Client: What surface does this nanobody cover on its target, 2-hydroxy-3-oxopropionate reductase from Paenibacillus, or possibly one domain of it?

Target: MKKIGFIGLGTMGAPMASNLLKAGYQVTVYNRTASKCNPLVEEGASQANTPKEAAAGQDTVITMVSNDDSIRSVFYGTDGLQESLQSGMTVIDCSTISPDLVKELAISIQAVGAKFLDAPVTGSKPAAVDGTLVFMVGGEAAVIKAQSDLFETLGKKVLPMGPNGSGAVAKLAHNTVVGINNIALAEASP

Starting nanobody: QVQLVESGGGLVQAGGSLRLSCAASGSSFLPLYQGWYRQAPGKERELVAAITILGIINYADSVKGRFTISRDNAKNTVYLQMNSLKPEDTAVYYCNFDIVDASSSDGSIYDYWGKGTPVTVSS

Backbone model:
Amino acid sequence: MKKIGFIGLGTMGAPMASNLLKAGYQVTVYNRTASKCNPLVEEGASQANTPKEAAAGQDTVITMVSNDDSIRSVFYGTDGLQESLQSGMTVIDCSTISPDLVKELAISIQAVGAKFLDAPVTGSKPAAVDGTLVFMVGGEAAVIKAQSDLFETLGKKVLPMGPNGSGAVAKLAHNTVVGINNIALAEASP
Amino acid sequence: QVQLVESGGGLVQAGGSLRLSCAASGSSFLPLYQGWYRQAPGKERELVAAITILGIINYADSVKGRFTISRDNAKNTVYLQMNSLKPEDTAVYYCNFDIVDASSSDGSIYDYWGKGTPVTVSS
């Protein structure tokens, strides 16, 4: 029975955490706005008061937050998840953050013997709800394979992109194409 | 809509070589992940070789040193050069593209598969 710490319960994170609960994982949730945890607690989640508590004793810690500053806060801040990292844990960051920060996190996580995957997603809220996200993953192939059940719960496909940082770069390339498409549609309108 | 067409399969003696091609046609798209898979009778489909948008290449252990994946982005074509073929390489070979469709505004990733090209390696 796998224990999951889930940090970040926004538009995408909340349905992701809900799917893990429905699949029978033991999920501990944390969100900066504590009331966002309430629906997941009603579904059977435990609630943490800090990222450190959310990560303590977990097999896997998942982060799904908004930007580089948010990741730095949950990782390195007071009572940050870094304080609970141990050898044998895996951290999976699904946030959209800079490749430079991903590489920094990889170094910090590896220093304590934990494993790291940068695994940004594509899909909208319905895909998060339906468990049909696509993950663009940077990290070791063996670590990705070890998390197959988790990825199958949350999504329909895992695209291994290369070493840590490669998922973040792939997400930037993806976002650039989406931005160009939206600009082209706007310019075609009279 | 993207269509993938494989070519280059056939019958070859052990130790021989084949070159598979997979040409993509259709709307503009960004390929994030392009690969070759194979399925022998009674077995599950398995990855043979893949190349990512970053140019990072992964090979199955069973083909390392014998097979080479390459691509020509201008032609939207992916190749698999298969050297030193063994009877164990006998399978139907499928190409797969995972793409961001240029006509999509929501950023969805779609996977497309060719119909497959049979490869038979005789002893």

Consultant: It covers a helical face including V169, A173, H174, V177 and N181, plus the neighboring strand and loop from K157 to G162. CDR1 and CDR2 lie against both parts, while CDR3 also reaches target T122 and V134. Numbering runs sequentially along each chain, not by an antibody scheme. All structures and effects here are computed, and none is measured in a lab.

Client: Every edit is to the binder, and the baseline is the best design so far. What do V100Y and G107N do?

Consultant: Computed binding goes down. In CDR3, V100 sits against target H174 and V177, while the G107 backbone hydrogen-bonds to target T122 and H174. Both replacements are larger and might crowd that area, but the variant has no reliable modelled pose to show it.

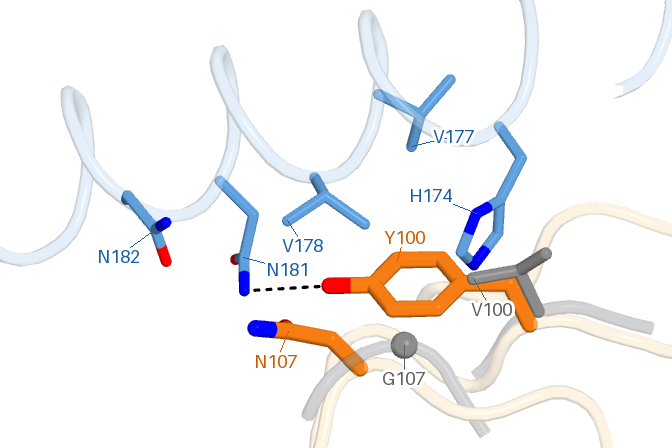
V100Y and G107N near target H174, V177 and N181, with old side chains gray, new ones orange and target residues blue. Throughout, dashed lines are the polar contacts of just the one model drawn; some don't hold up in repeat predictions, and the text doesn't count them.

Client: What about L30I with D98Q?

Consultant: The pair is predicted to diminish binding. L30 in CDR1 touches target A173 and V177, and D98 in CDR3 forms a salt bridge with target K157. Glutamine gives up that charge pairing, a plausible cost, though the new contacts are uncertain and L30I could contribute.

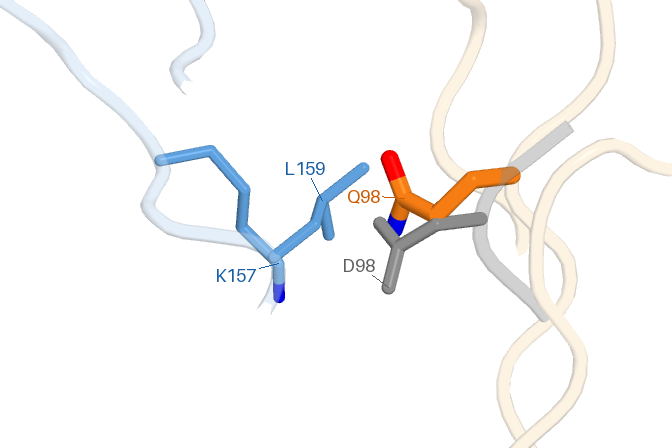
D98Q beside target K157 and L159.

Client: And L32K with D98S?

Consultant: Computed binding drops sharply, with no dependable placement of the binder. L32 in CDR1 only grazes target M136, M161, A170 and H174. Lysine would bring a charge into these largely nonpolar surroundings just as serine removes the salt bridge to K157. Either could hurt.

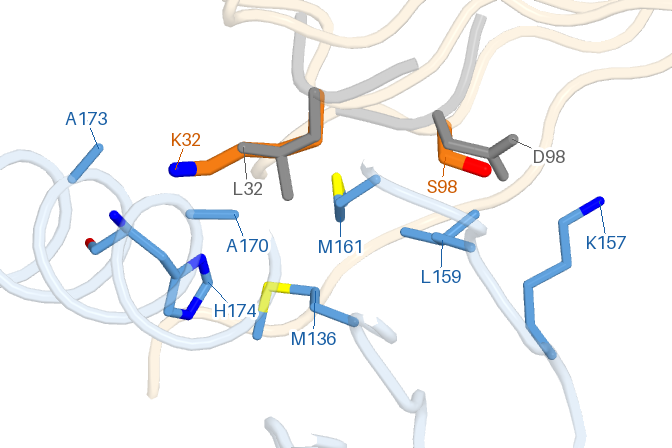
L32K and D98S with target M136, K157, M161 and H174.

Client: How does the trial of I56L and I109V go?

Consultant: Predicted binding is about unchanged, so the baseline stays. In CDR2, I56 rests on target G162, whereas leucine just brushes M161, G162 and S166. In CDR3, I109 touches target T122, V134, M136, L159 and H174, and valine keeps only T122. That broad packing seems partly dispensable, at least alongside I56L.

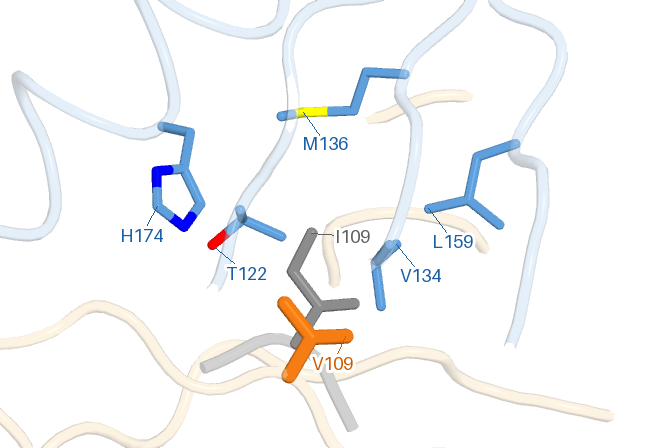
I109V among target T122, V134, M136, L159 and H174.

Client: What happens with Y33N and G107A?

Consultant: They lower computed binding. The ring of Y33 in CDR1 lies on target L159 and P160, nonpolar surface that a small, polar asparagine would probably cover poorly. Alanine may also restrict the backbone at binder 107. Neither idea can be checked, since the pose is unresolved.

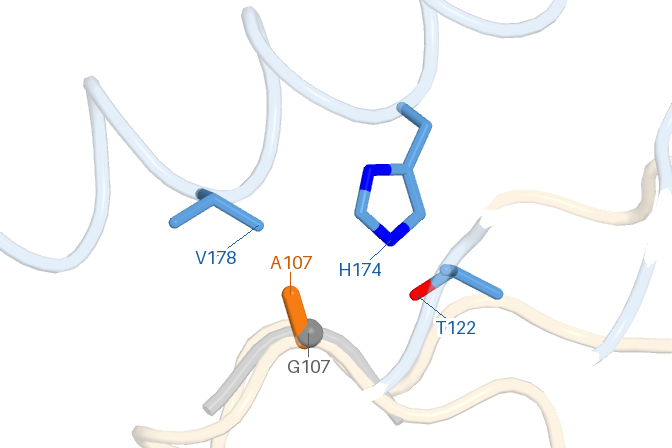
G107A near target T122, H174 and V178.

Client: What about T52L and I53L, both in CDR2?

Consultant: Binding is predicted to diminish. T52 leans on target M161, and I53 lightly touches A170 and A173. Leucine removes the hydroxyl at one position and shifts the branching at both, but no trustworthy complex emerges to reveal which matters.

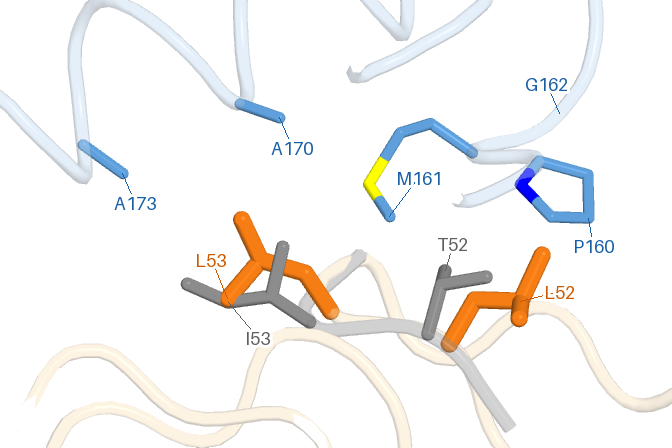
T52L and I53L near target M161, A170 and A173.

Client: And D98G together with G107S?

Consultant: Down goes computed binding, and the binder's placement is unclear. Glycine at binder 98 can neither pair with target K157 nor cover L159. Serine adds a side chain where the G107 backbone approaches T122 and H174. Their separate costs are unknown.

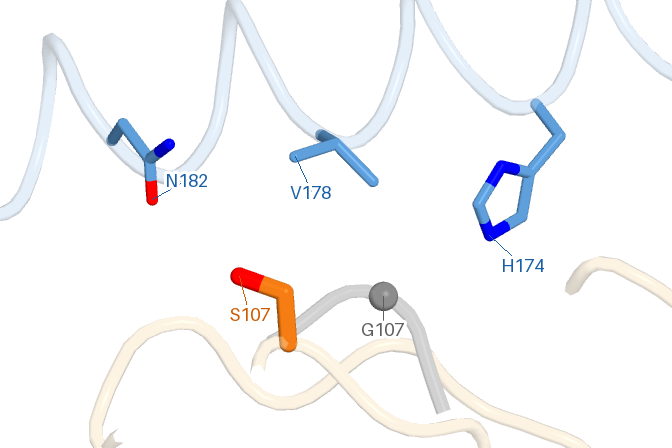
G107S near target H174, V178 and N182.

Client: What comes of T52N and A102L?

Consultant: This pair is predicted to boost binding, and it becomes the baseline. N52 keeps threonine's contact with target M161 and adds hydrogen bonds to the backbone of P160 and M161. L102 in CDR3 retains alanine's backbone bond to target N181 while laying its longer side chain on V177 and N181. Binder S105 also gains a backbone bond to N182, and G107 loses its bond to T122. Better polar pairing and fuller packing may both help.

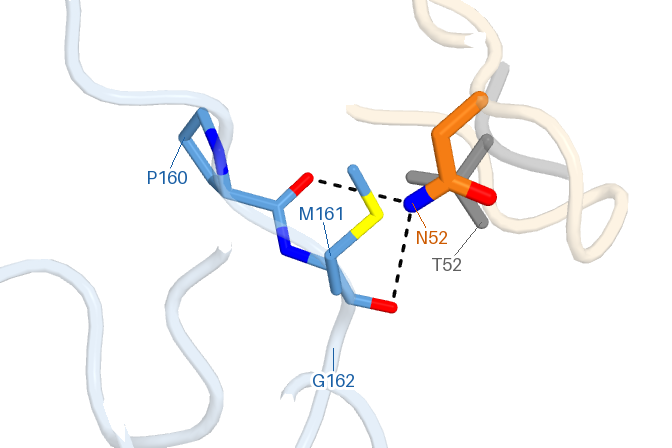
T52N beside target P160, M161 and G162.

Client: From that baseline, what do N52D and I109T do?

Consultant: Computed binding falls steeply, leaving no credible pose. Aspartate lacks asparagine's side-chain hydrogen-bond donor and would put a negative charge near the backbone of target P160 and M161. Threonine brings a hydroxyl to where I109 meets T122 and V134. Both are plausible mismatches.

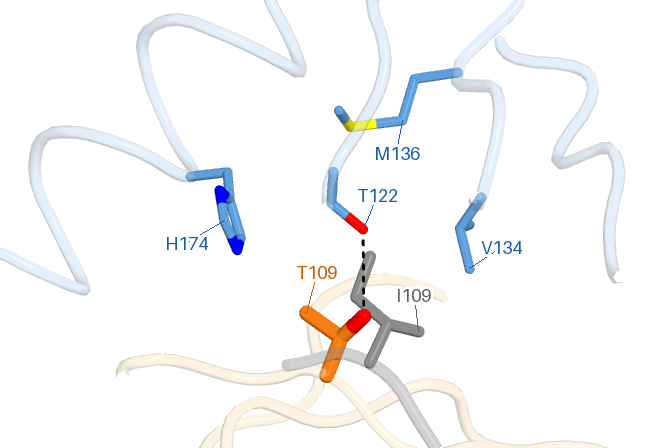
I109T near target T122, V134, M136 and H174.

Client: How about V100G with S105R?

Consultant: They are predicted to diminish binding. V100 nestles against target H174, which glycine hardly reaches. R105 in CDR3 preserves serine's backbone bond to N182 and adds packing on L185, while binder L32 settles onto H174. The gains apparently fail to offset the lost valine or some cost of arginine itself.

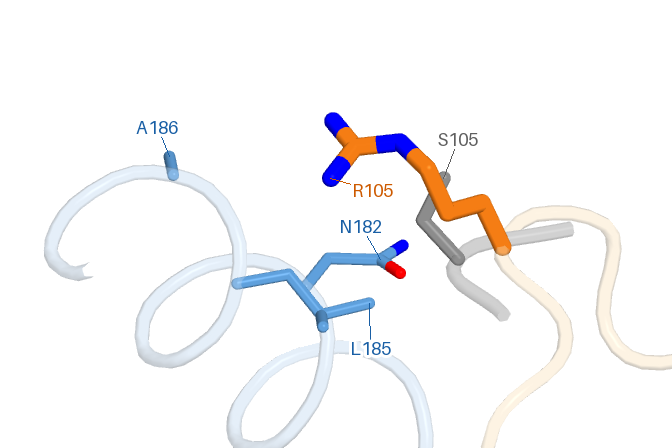
S105R beside target N182, L185 and A186.

Client: And I56Y with G107L?

Consultant: Computed binding goes down. Y56 extends isoleucine's contact with target G162 to M161 and P163. L107 keeps the backbone bond to H174, regains the one to T122, and presses on H174 and V178. However, binder L102 loses its packing on N181, and S105 its bond to N182. Added bulk may be shifting CDR3, trading local contacts for others along the helix.

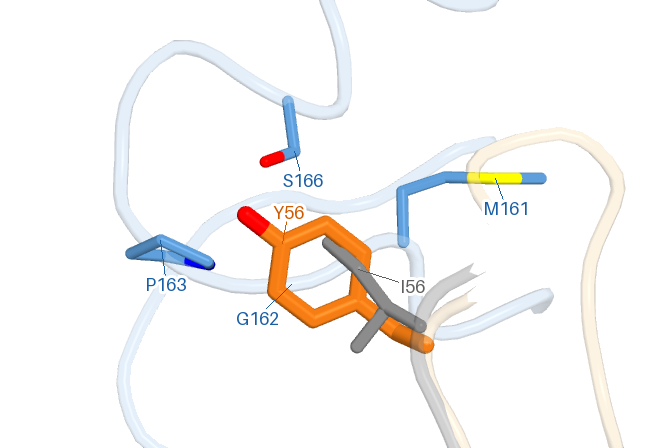
I56Y near target M161, G162, P163 and S166.

Client: What does V100G do when paired with D111Y?

Consultant: The predicted loss of binding is large, and no pose is convincing. Glycine again removes the side chain against target H174. D111 in CDR3, salt-bridged to K157 at the start, only skims it in this baseline. Tyrosine might cost a useful nearby charge or be too bulky, but the contacts don't settle that.

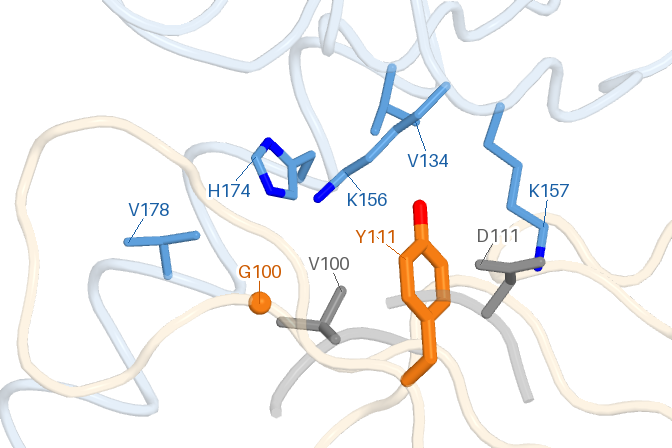
D111Y and V100G with target V134, K157 and H174.

Client: What about Y33I and L102F?

Consultant: These greatly diminish predicted binding. Isoleucine replaces the flat ring on target L159 and P160, while phenylalanine puts a rigid ring where leucine fits against V177 and N181. Both are hydrophobic, so shape may matter, though the variant's contacts cannot be assigned.

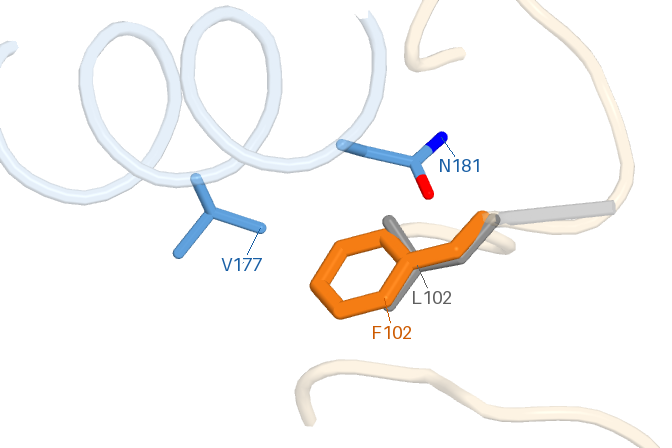
L102F beside target V177 and N181.

Client: And Y33F with N52K?

Consultant: Computed binding plunges, without a reliable pose. Phenylalanine keeps the ring that covers target L159 and P160 but drops the hydroxyl. Lysine is long and charged, and probably cannot reproduce asparagine's bonds to P160 and M161. N52K is the more drastic edit, but this trial doesn't clear Y33F.

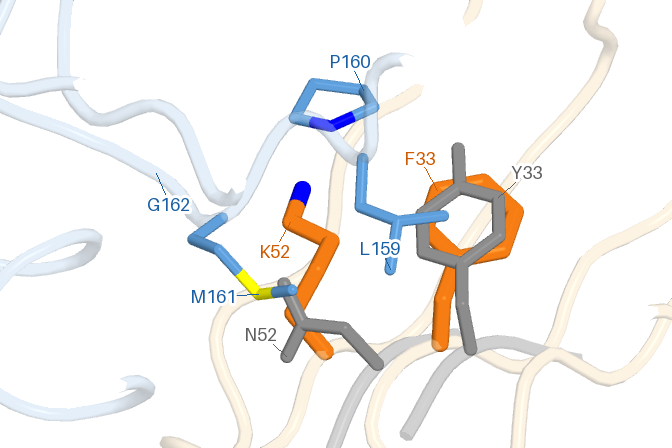
N52K and Y33F near target L159, P160 and M161.

Client: How do L30F and S105G fare?

Consultant: Computed binding goes up, and both join the baseline. F30 lies on target V177 as leucine does, and G105 keeps serine's backbone bond to N182. The visible change is elsewhere, as binder D111 regains its salt bridge with K157. A broader ring or a more flexible CDR3 might seat the binder better, but the local contacts don't explain the gain.

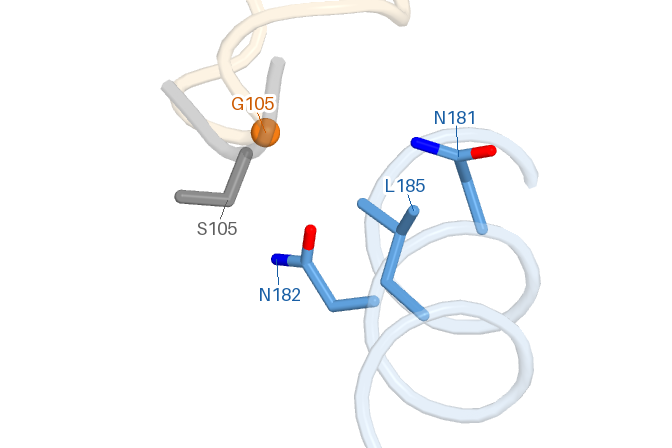
S105G near target N181, N182 and L185.

Client: What follows from N52G and D98V?

Consultant: The pair is predicted to diminish binding. Glycine loses the hydrogen bonds to target P160 and M161. Valine touches K157 and L159 but cannot form aspartate's salt bridge. Binder L32 and I53 gain packing on M136 and A170 respectively, and N58 bonds to the P160 backbone, while I109 leaves H174. These gains seem a poor substitute for the lost polar pairings.

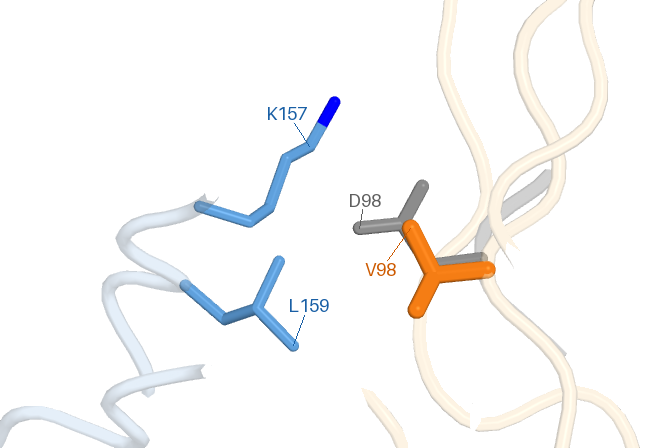
D98V beside target K157 and L159.

Client: And N58E with S104L?

Consultant: They boost predicted binding and are carried forward. Neither old residue has a steady target contact in the baseline. E58 in CDR2 just grazes target P160, and L104 in CDR3 makes a backbone bond to N181, as serine does in the starting design. Binder I53 gains packing on M161, while L54 loses A170, V100 loses H174, and G105 loses its bond to N182. Leucine may favor a useful loop shape, but this mixed exchange gives no clear explanation.

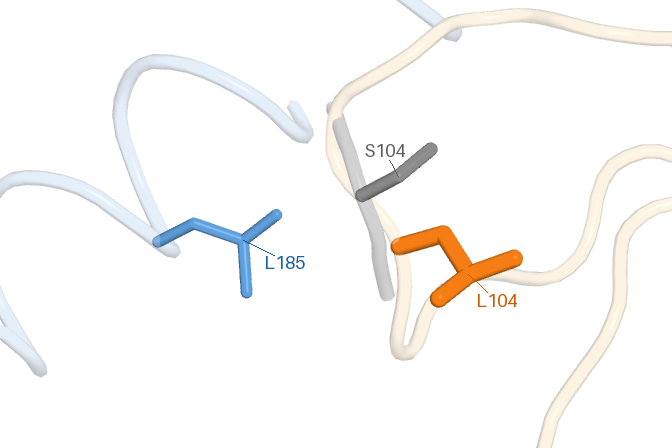
S104L near target L185.

Client: Which design is best overall?

Consultant: The one carrying L30F, T52N, N58E, A102L, S104L and S105G. Its computed binding is far above the start's, and its predicted interface is moderately confident.

Final nanobody: QVQLVESGGGLVQAGGSLRLSCAASGSSFFPLYQGWYRQAPGKERELVAAINILGIIEYADSVKGRFTISRDNAKNTVYLQMNSLKPEDTAVYYCNFDIVDLSLGDGSIYDYWGKGTPVTVSS

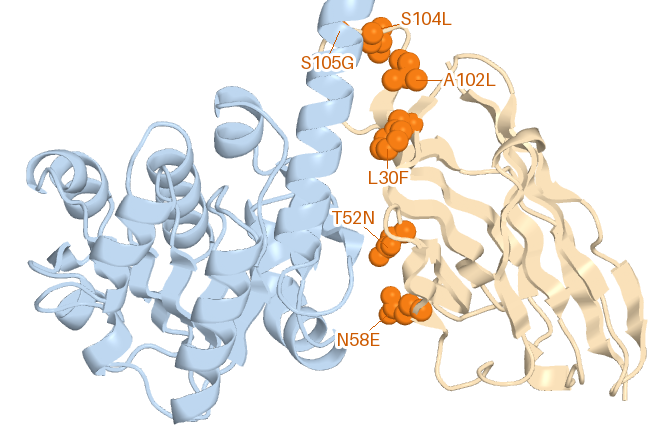
The final complex, with the target pale blue, the binder pale orange and side chains that differ from the start as orange spheres.

Client: So what does this target want from a binder?

Consultant: Along the target's strand and loop, the predictions favor aspartate at binder 98 facing K157, with N96 also bonding to that lysine and D111 nearby. They favor a small neutral amide at binder 52 for the P160 and M161 backbone, and tyrosine at 33 over L159 and P160.

On the helix, they favor hydrophobic side chains: binder F30 on V177, L54 on S166 and V169, and L102 on N181. Backbone bonds from binder 102 and 104 to N181, and from 107 to H174, hold CDR3 alongside, with I109 on T122 and V134. Glycine suits 105 and 107.

The predictions disfavor charge at binder 32 or 52, losing the acid at 98, and replacing Y33, V100 or G107. Because edits come in pairs, each single-position preference is an inference, and extra contacts alone do not ensure better computed binding.